# Mutating a helical minibinder against an Acrocarpospora I36 protein

Target, a peptidase inhibitor family I36 protein from Acrocarpospora, or possibly one domain of it: MPGKWVRTALAVAAATVLLPAPANAATPCPFPGPLCLYDGPSFTGTVFTASALNPATGVCVDLTAHGWGGGRVKSAINRNTKTAVLYNSTNCTLSGPFQYIFPNQLVSPVGLTANSAYVY

Starting binder, 81 residues: DEMERHFKEVEGFQKMMEGFAKGKSMEETAREVVEMFKDDPELGEKFLAQNKGYAKKIQQPKMKAQFEEAFEVIEKLLAEQ

Folding the sequences together gives this model.
Amino acid sequence: MPGKWVRTALAVAAATVLLPAPANAATPCPFPGPLCLYDGPSFTGTVFTASALNPATGVCVDLTAHGWGGGRVKSAINRNTKTAVLYNSTNCTLSGPFQYIFPNQLVSPVGLTANSAYVY
Amino acid sequence: DEMERHFKEVEGFQKMMEGFAKGKSMEETAREVVEMFKDDPELGEKFLAQNKGYAKKIQQPKMKAQFEEAFEVIEKLLAEQ
């Protein structure tokens, strides 16, 4: 059997339960609240999710400490109500480029080599 | 300082997104954003310029249109200061 949800192509038959084609597979980042970072383009590959324990203040996440630095991040979706920021620095400083990811924005490709993220 | 101004710009975007989510008019949303920068009009002009740059890169048409419409009103209000 293929995996749980992708592996069934139910063809039309006499007693047809047509599963509507999934709306192009699962909606990417189907979680409320996190910043989702993907290591493939167009929200493919492995996902890393980040959110703050204290959403009022947010947190800087060092992506390199999680193995997600160095250009691994290729696409991003922000499911938070607050804007996330990707930084080239490892500590959410302005020593290099940065990129805003707005609430519910879908970004592919990410426009920098991200090494940290400020999330809520 | 640089980081403080950076996060005030982030707050400006957050104020915009709150207005959109609450269904406020674009004019009401823009006035609230401009009010944030009343004591630092150079930062307000920088916020506007950066916002225009980011709007060009938005791939989702509805979000792009919301940002572009908001910037037009913000630009008008800043010019009236």

The target site combined strand residues, including Tyr87, Phe98 and Tyr100, with loop residues such as Lys82, Leu94 and Phe102. The binder met it through helices 1, 3 and 4 and a loop. All structures and binding effects described here came from prediction, not from laboratory measurement.

Each step mutated the reference, the best binder so far, and was compared with it.

## Methionines in place of Glu9 and Gln14

With methionine at both helix 1 positions, predicted affinity fell sharply. Glu9 had hydrogen-bonded to target Tyr100, and Gln14 had rested against target Lys82. The variant could not be placed reliably, leaving the cost of each polar-to-hydrophobic swap unknown. The starting binder remained the reference.

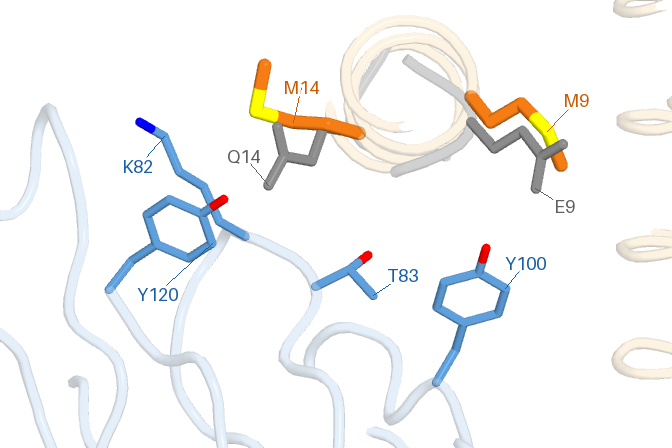
Methionines in place of Glu9 and Gln14, overlaid on the earlier pose near target Lys82 and Tyr100, with old side chains gray, new ones orange and target residues blue. Dashes in these pictures mark polar contacts in a single prediction; the text counts only contacts that most of the models share.

## Arginine in place of Met17, phenylalanine in place of Tyr54

This pair was predicted to bind more weakly and was dropped. Arg17 in helix 1 still touched target Pro103, while Phe54 in helix 3 kept target Tyr100 and Phe102 and added Phe98. The contacts did not explain the decline, though a charge beside proline or the missing hydroxyl may have contributed.

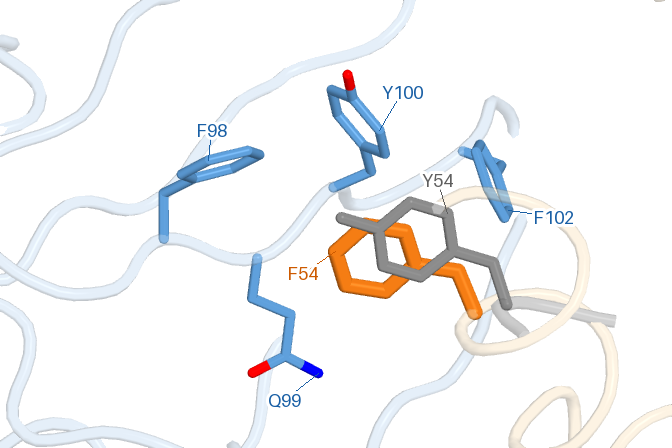
Phenylalanine in place of Tyr54, with target Phe98, Tyr100 and Phe102.

## Phenylalanine in place of Glu2, tyrosine in place of Gln59

The modelled interface deteriorated greatly with these two aromatics, and neither was kept. Glu2, early in helix 1, had touched target Leu94, and loop residue Gln59 had hydrogen-bonded to the backbone of target Ser108. No dependable binding arrangement emerged, so either bulky ring could have been responsible.

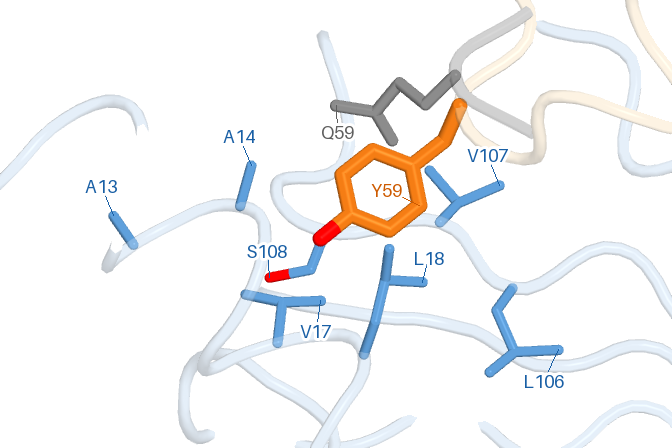
Tyrosine in place of Gln59, with target Val17, Leu18, Leu106, Val107 and Ser108.

## Serine in place of Glu9, lysine in place of Met17

By the model, this variant was far less likely to bind, and it was discarded. Its position on the target was uncertain. Serine may have been too short for Glu9's bond to target Tyr100, while lysine, like arginine earlier, brought positive charge to a position facing the nonpolar ring of target Pro103.

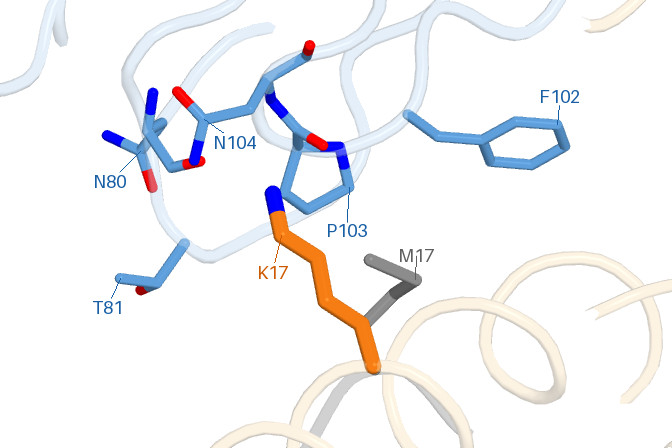
Lysine in place of Met17, overlaid on the earlier pose near target Phe102, Pro103 and Asn104.

## Threonine in place of Phe7, tyrosine in place of Phe67

Predicted affinity decreased steeply, leaving the reference unchanged. Phe7 in helix 1 had leaned on target Tyr118, and Phe67 in helix 4 on target Phe102. Removing one ring and making the other more polar could each have disturbed aromatic packing, but the predicted complex was too uncertain to tell.

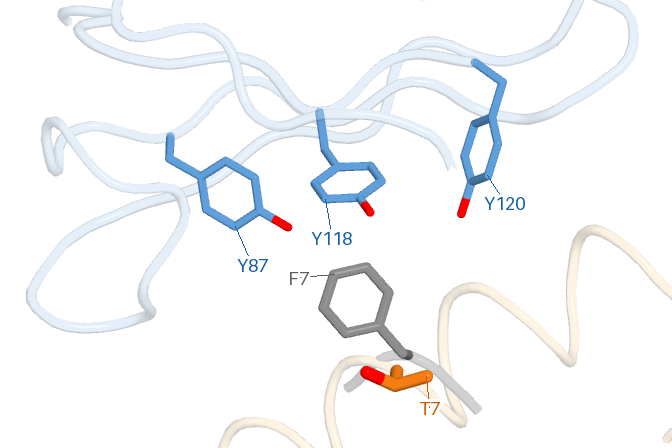
Threonine in place of Phe7, with target Tyr87, Tyr118 and Tyr120.

## Methionine in place of Arg5, isoleucine in place of Val10

Together, these helix 1 mutations raised predicted affinity greatly and gave a new reference. Position 5 had no lasting target contact before or after, and Ile10 only grazed target Tyr100, against which valine had packed.

The gains lay elsewhere: binder His6 hydrogen-bonded to target Tyr100, Glu9 packed against the same residue, and Met17 reached target Phe102. Binder Met3 and Phe7 lost target Thr93 and Tyr118, respectively. The helix may have settled differently, but neither mutation could be credited alone.

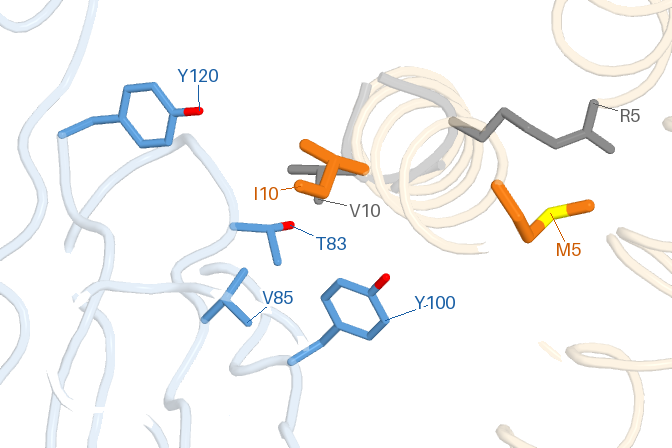
Methionine in place of Arg5 and isoleucine in place of Val10, with target Val85, Tyr100 and Tyr120.

## Asparagine in place of Gln14

The modelled interface improved with asparagine, which was carried forward. In the reference, Gln14 had touched target Lys82 and hydrogen-bonded to the backbones of target Thr81 and Thr83. Asn14 gave up Thr81, kept the rest and added a bond to the Thr83 side chain, suggesting that the shorter amide fitted this loop better.

Binder Phe7 also regained target Tyr118, and Ile10 reached target Val85. Lost were the His6 bond and Glu9 packing with target Tyr100, and a contact between binder Met63 and target Phe102.

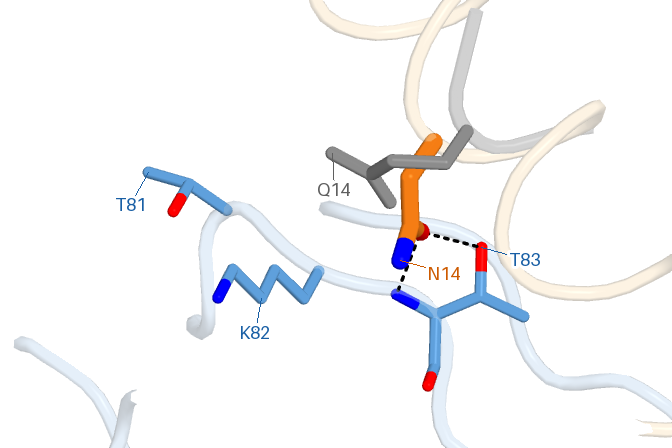
Asparagine in place of Gln14, with target Thr81, Lys82 and Thr83.

## Valine in place of His6, asparagine in place of Met63

Predicted affinity dropped heavily, and both mutations were set aside. His6 had hydrogen-bonded to target Tyr87 while nestling among Tyr87, Leu94, Phe98 and Tyr100. Met63 in helix 4 had touched target Gln105. The variant had no trustworthy placement. Valine lacks histidine's ring and polar atoms, a plausible cause, though Asn63 may have contributed.

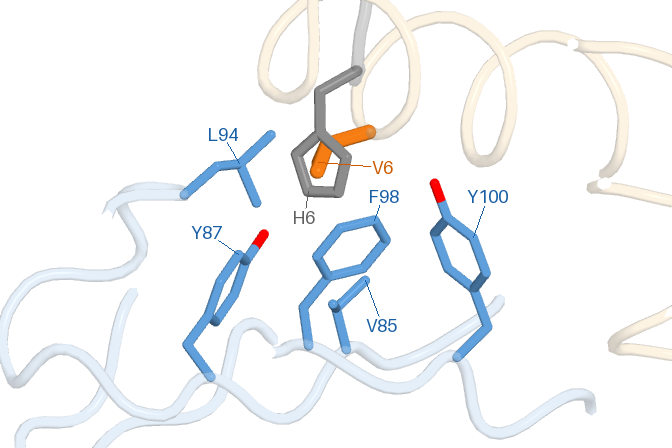
Valine in place of His6, with target Tyr87, Leu94, Phe98 and Tyr100.

## Glutamate in place of Ile10

This single mutation made binding far less likely, by the model, and was not retained. Ile10 had sat against target Val85 and Tyr100, whereas the glutamate variant could not be positioned with confidence. Burying a carboxylate on this hydrophobic patch would probably cost hydration with little in return.

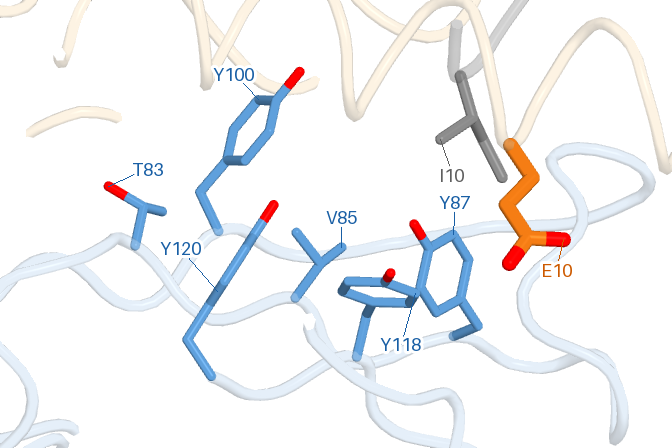
Glutamate in place of Ile10, with target Val85, Tyr87, Tyr100 and Tyr120.

## Aspartate in place of Asn14, methionine in place of Gln60

The variant was predicted to bind much more weakly, so the reference stood. Asp14 preserved asparagine's contacts. In the binder loop, Met60 still touched target Gln105 and Leu106 but lost glutamine's hydrogen bonds to the backbone of Asn104 and Leu106. Binder Met63 gained target Phe102. The lost bonds seemed the likelier cause, although aspartate's charge was not ruled out.

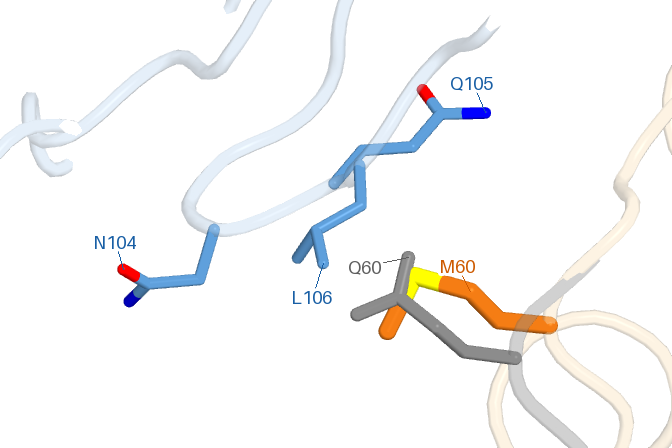
Methionine in place of Gln60, with target Asn104, Gln105 and Leu106.

## Isoleucine in place of Leu77

Predicted affinity was essentially unchanged, and leucine stayed. Neither side chain at this helix 4 position held a target contact, consistent with a conservative swap away from the interface.

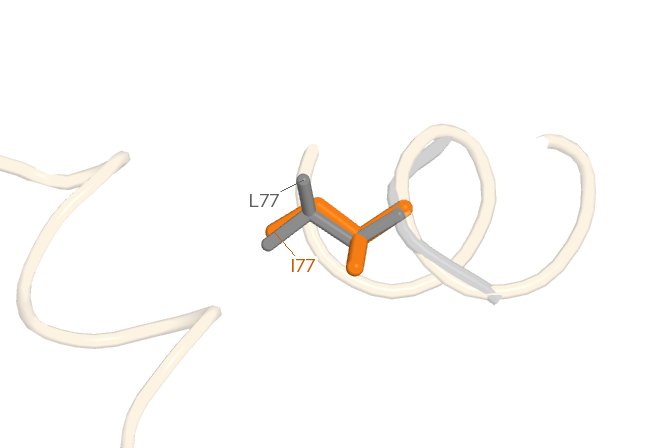
Isoleucine in place of Leu77, with no target residue near enough to draw.

## Serine in place of Ala49

Serine left the modelled interface about as good as before and was not adopted. This helix 3 position made no persistent target contact with or without the hydroxyl.

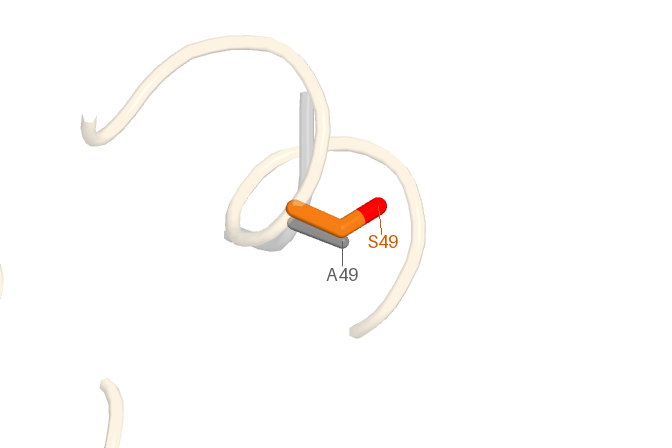
Serine in place of Ala49, with no target residue within drawing range.

## Valine in place of Ile10, serine in place of Ala49

Predicted affinity held roughly level, and the reference was retained. Val10 kept target Tyr100 but lost Val85, while Ser49 again stayed clear of the target. Since serine alone had been neutral, isoleucine's extra carbon apparently mattered little in this background, which cautioned against crediting it with the earlier large gain.

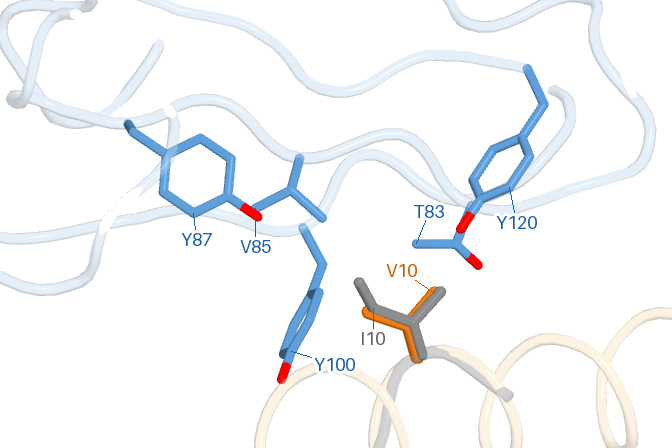
Valine in place of Ile10, with target Val85, Tyr87 and Tyr100.

## Methionine in place of His6, lysine in place of Glu9

A large decrease in predicted affinity followed, and the pair was rejected. His6 and Glu9 had hydrogen-bonded to target Tyr87 and Tyr100, respectively, and the new contacts could not be reliably resolved. Losing histidine again looked costly, but the charge reversal at position 9 confounded that reading.

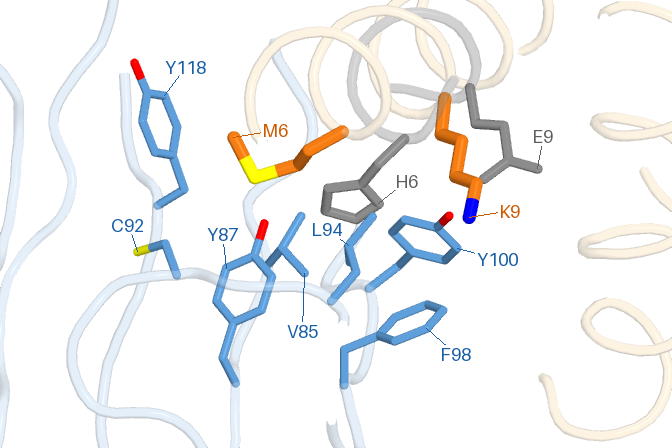
Methionine in place of His6 and lysine in place of Glu9, with target Tyr87, Leu94, Phe98 and Tyr100.

## Leucines in place of Phe13 and Gln60

With both leucines, the modelled interface deteriorated severely, so neither was kept. Leu13 in helix 1 retained target Tyr100 and Phe102. Leu60 merely brushed target Asn104, losing glutamine's backbone bonds and its packing against Gln105 and Leu106. Binder Met3 gained target Thr93, while Met17 lost Phe102. The result again suggested a need for polar atoms at position 60, although removing the Phe13 ring may also have hurt.

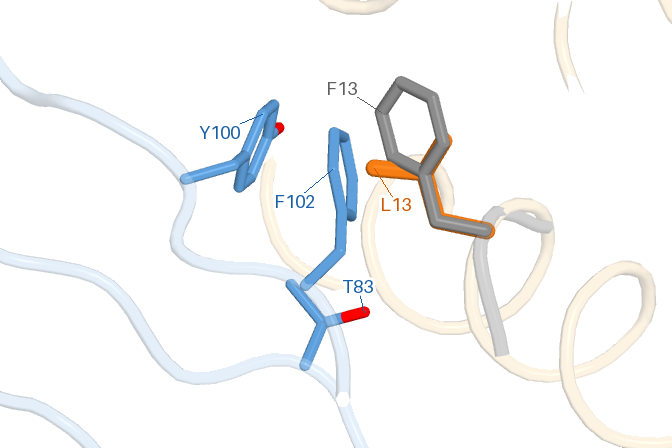
Leucine in place of Phe13, with target Thr83, Tyr100 and Phe102.

## Phenylalanine in place of Glu9, alanine in place of Met17

This pair was predicted to bind more tightly and became the reference. Phe9 only skimmed target Tyr100, to which glutamate had hydrogen-bonded, and Ala17 kept target Pro103 but lost Phe102. Binder Asn51 in helix 3 now hydrogen-bonded to Tyr100, and Met63 reached target Asn104, while His6 lost its Tyr100 packing.

Glu9 was therefore replaceable, at least alongside Ala17, perhaps because Asn51 took over its role. The two mutations' contributions were not separated.

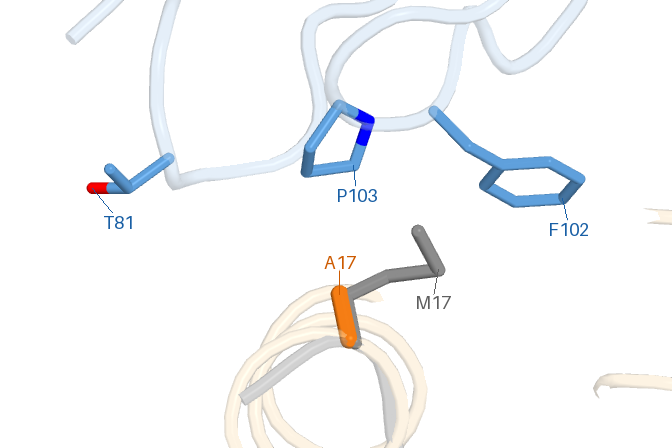
Alanine in place of Met17, with target Thr81, Phe102 and Pro103.

## The resulting binder

The best design overall carried Met5, Phe9, Ile10, Asn14 and Ala17, all in helix 1. Its interface was modelled confidently, and its predicted affinity was far above that of the starting binder.

Final sequence: DEMEMHFKFIEGFNKMAEGFAKGKSMEETAREVVEMFKDDPELGEKFLAQNKGYAKKIQQPKMKAQFEEAFEVIEKLLAEQ

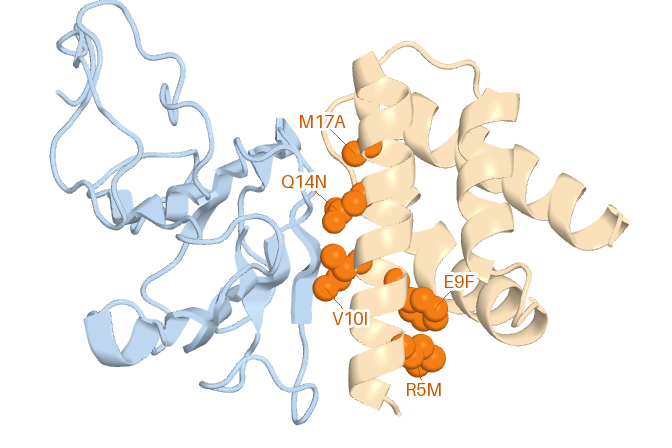
The final complex, with the target pale blue, the binder pale orange and side chains differing from the start as orange spheres.

## What the predictions favored

The predictions favored hydrophobic cover for the target's aromatic surface: isoleucine or valine at binder position 10 against Tyr100, binder Phe13 and Tyr54 against Tyr100 and Phe102, Phe67 against Phe102, and Phe7 against Tyr118.

Around it, they favored well-placed hydrogen bonds: binder His6 to target Tyr87, Asn14 to Thr83, Gln59 to the Ser108 backbone, and Gln60 to the Asn104 and Leu106 backbone. Target Tyr100 found a partner in either binder Glu9 or Asn51, and alanine at position 17 sufficed beside target Pro103.

The clearest thing to avoid was glutamate at binder position 10. Hydrophobic replacements for His6 or Gln60, and positive charge at position 17, also accompanied weaker predicted binding, though always alongside another mutation.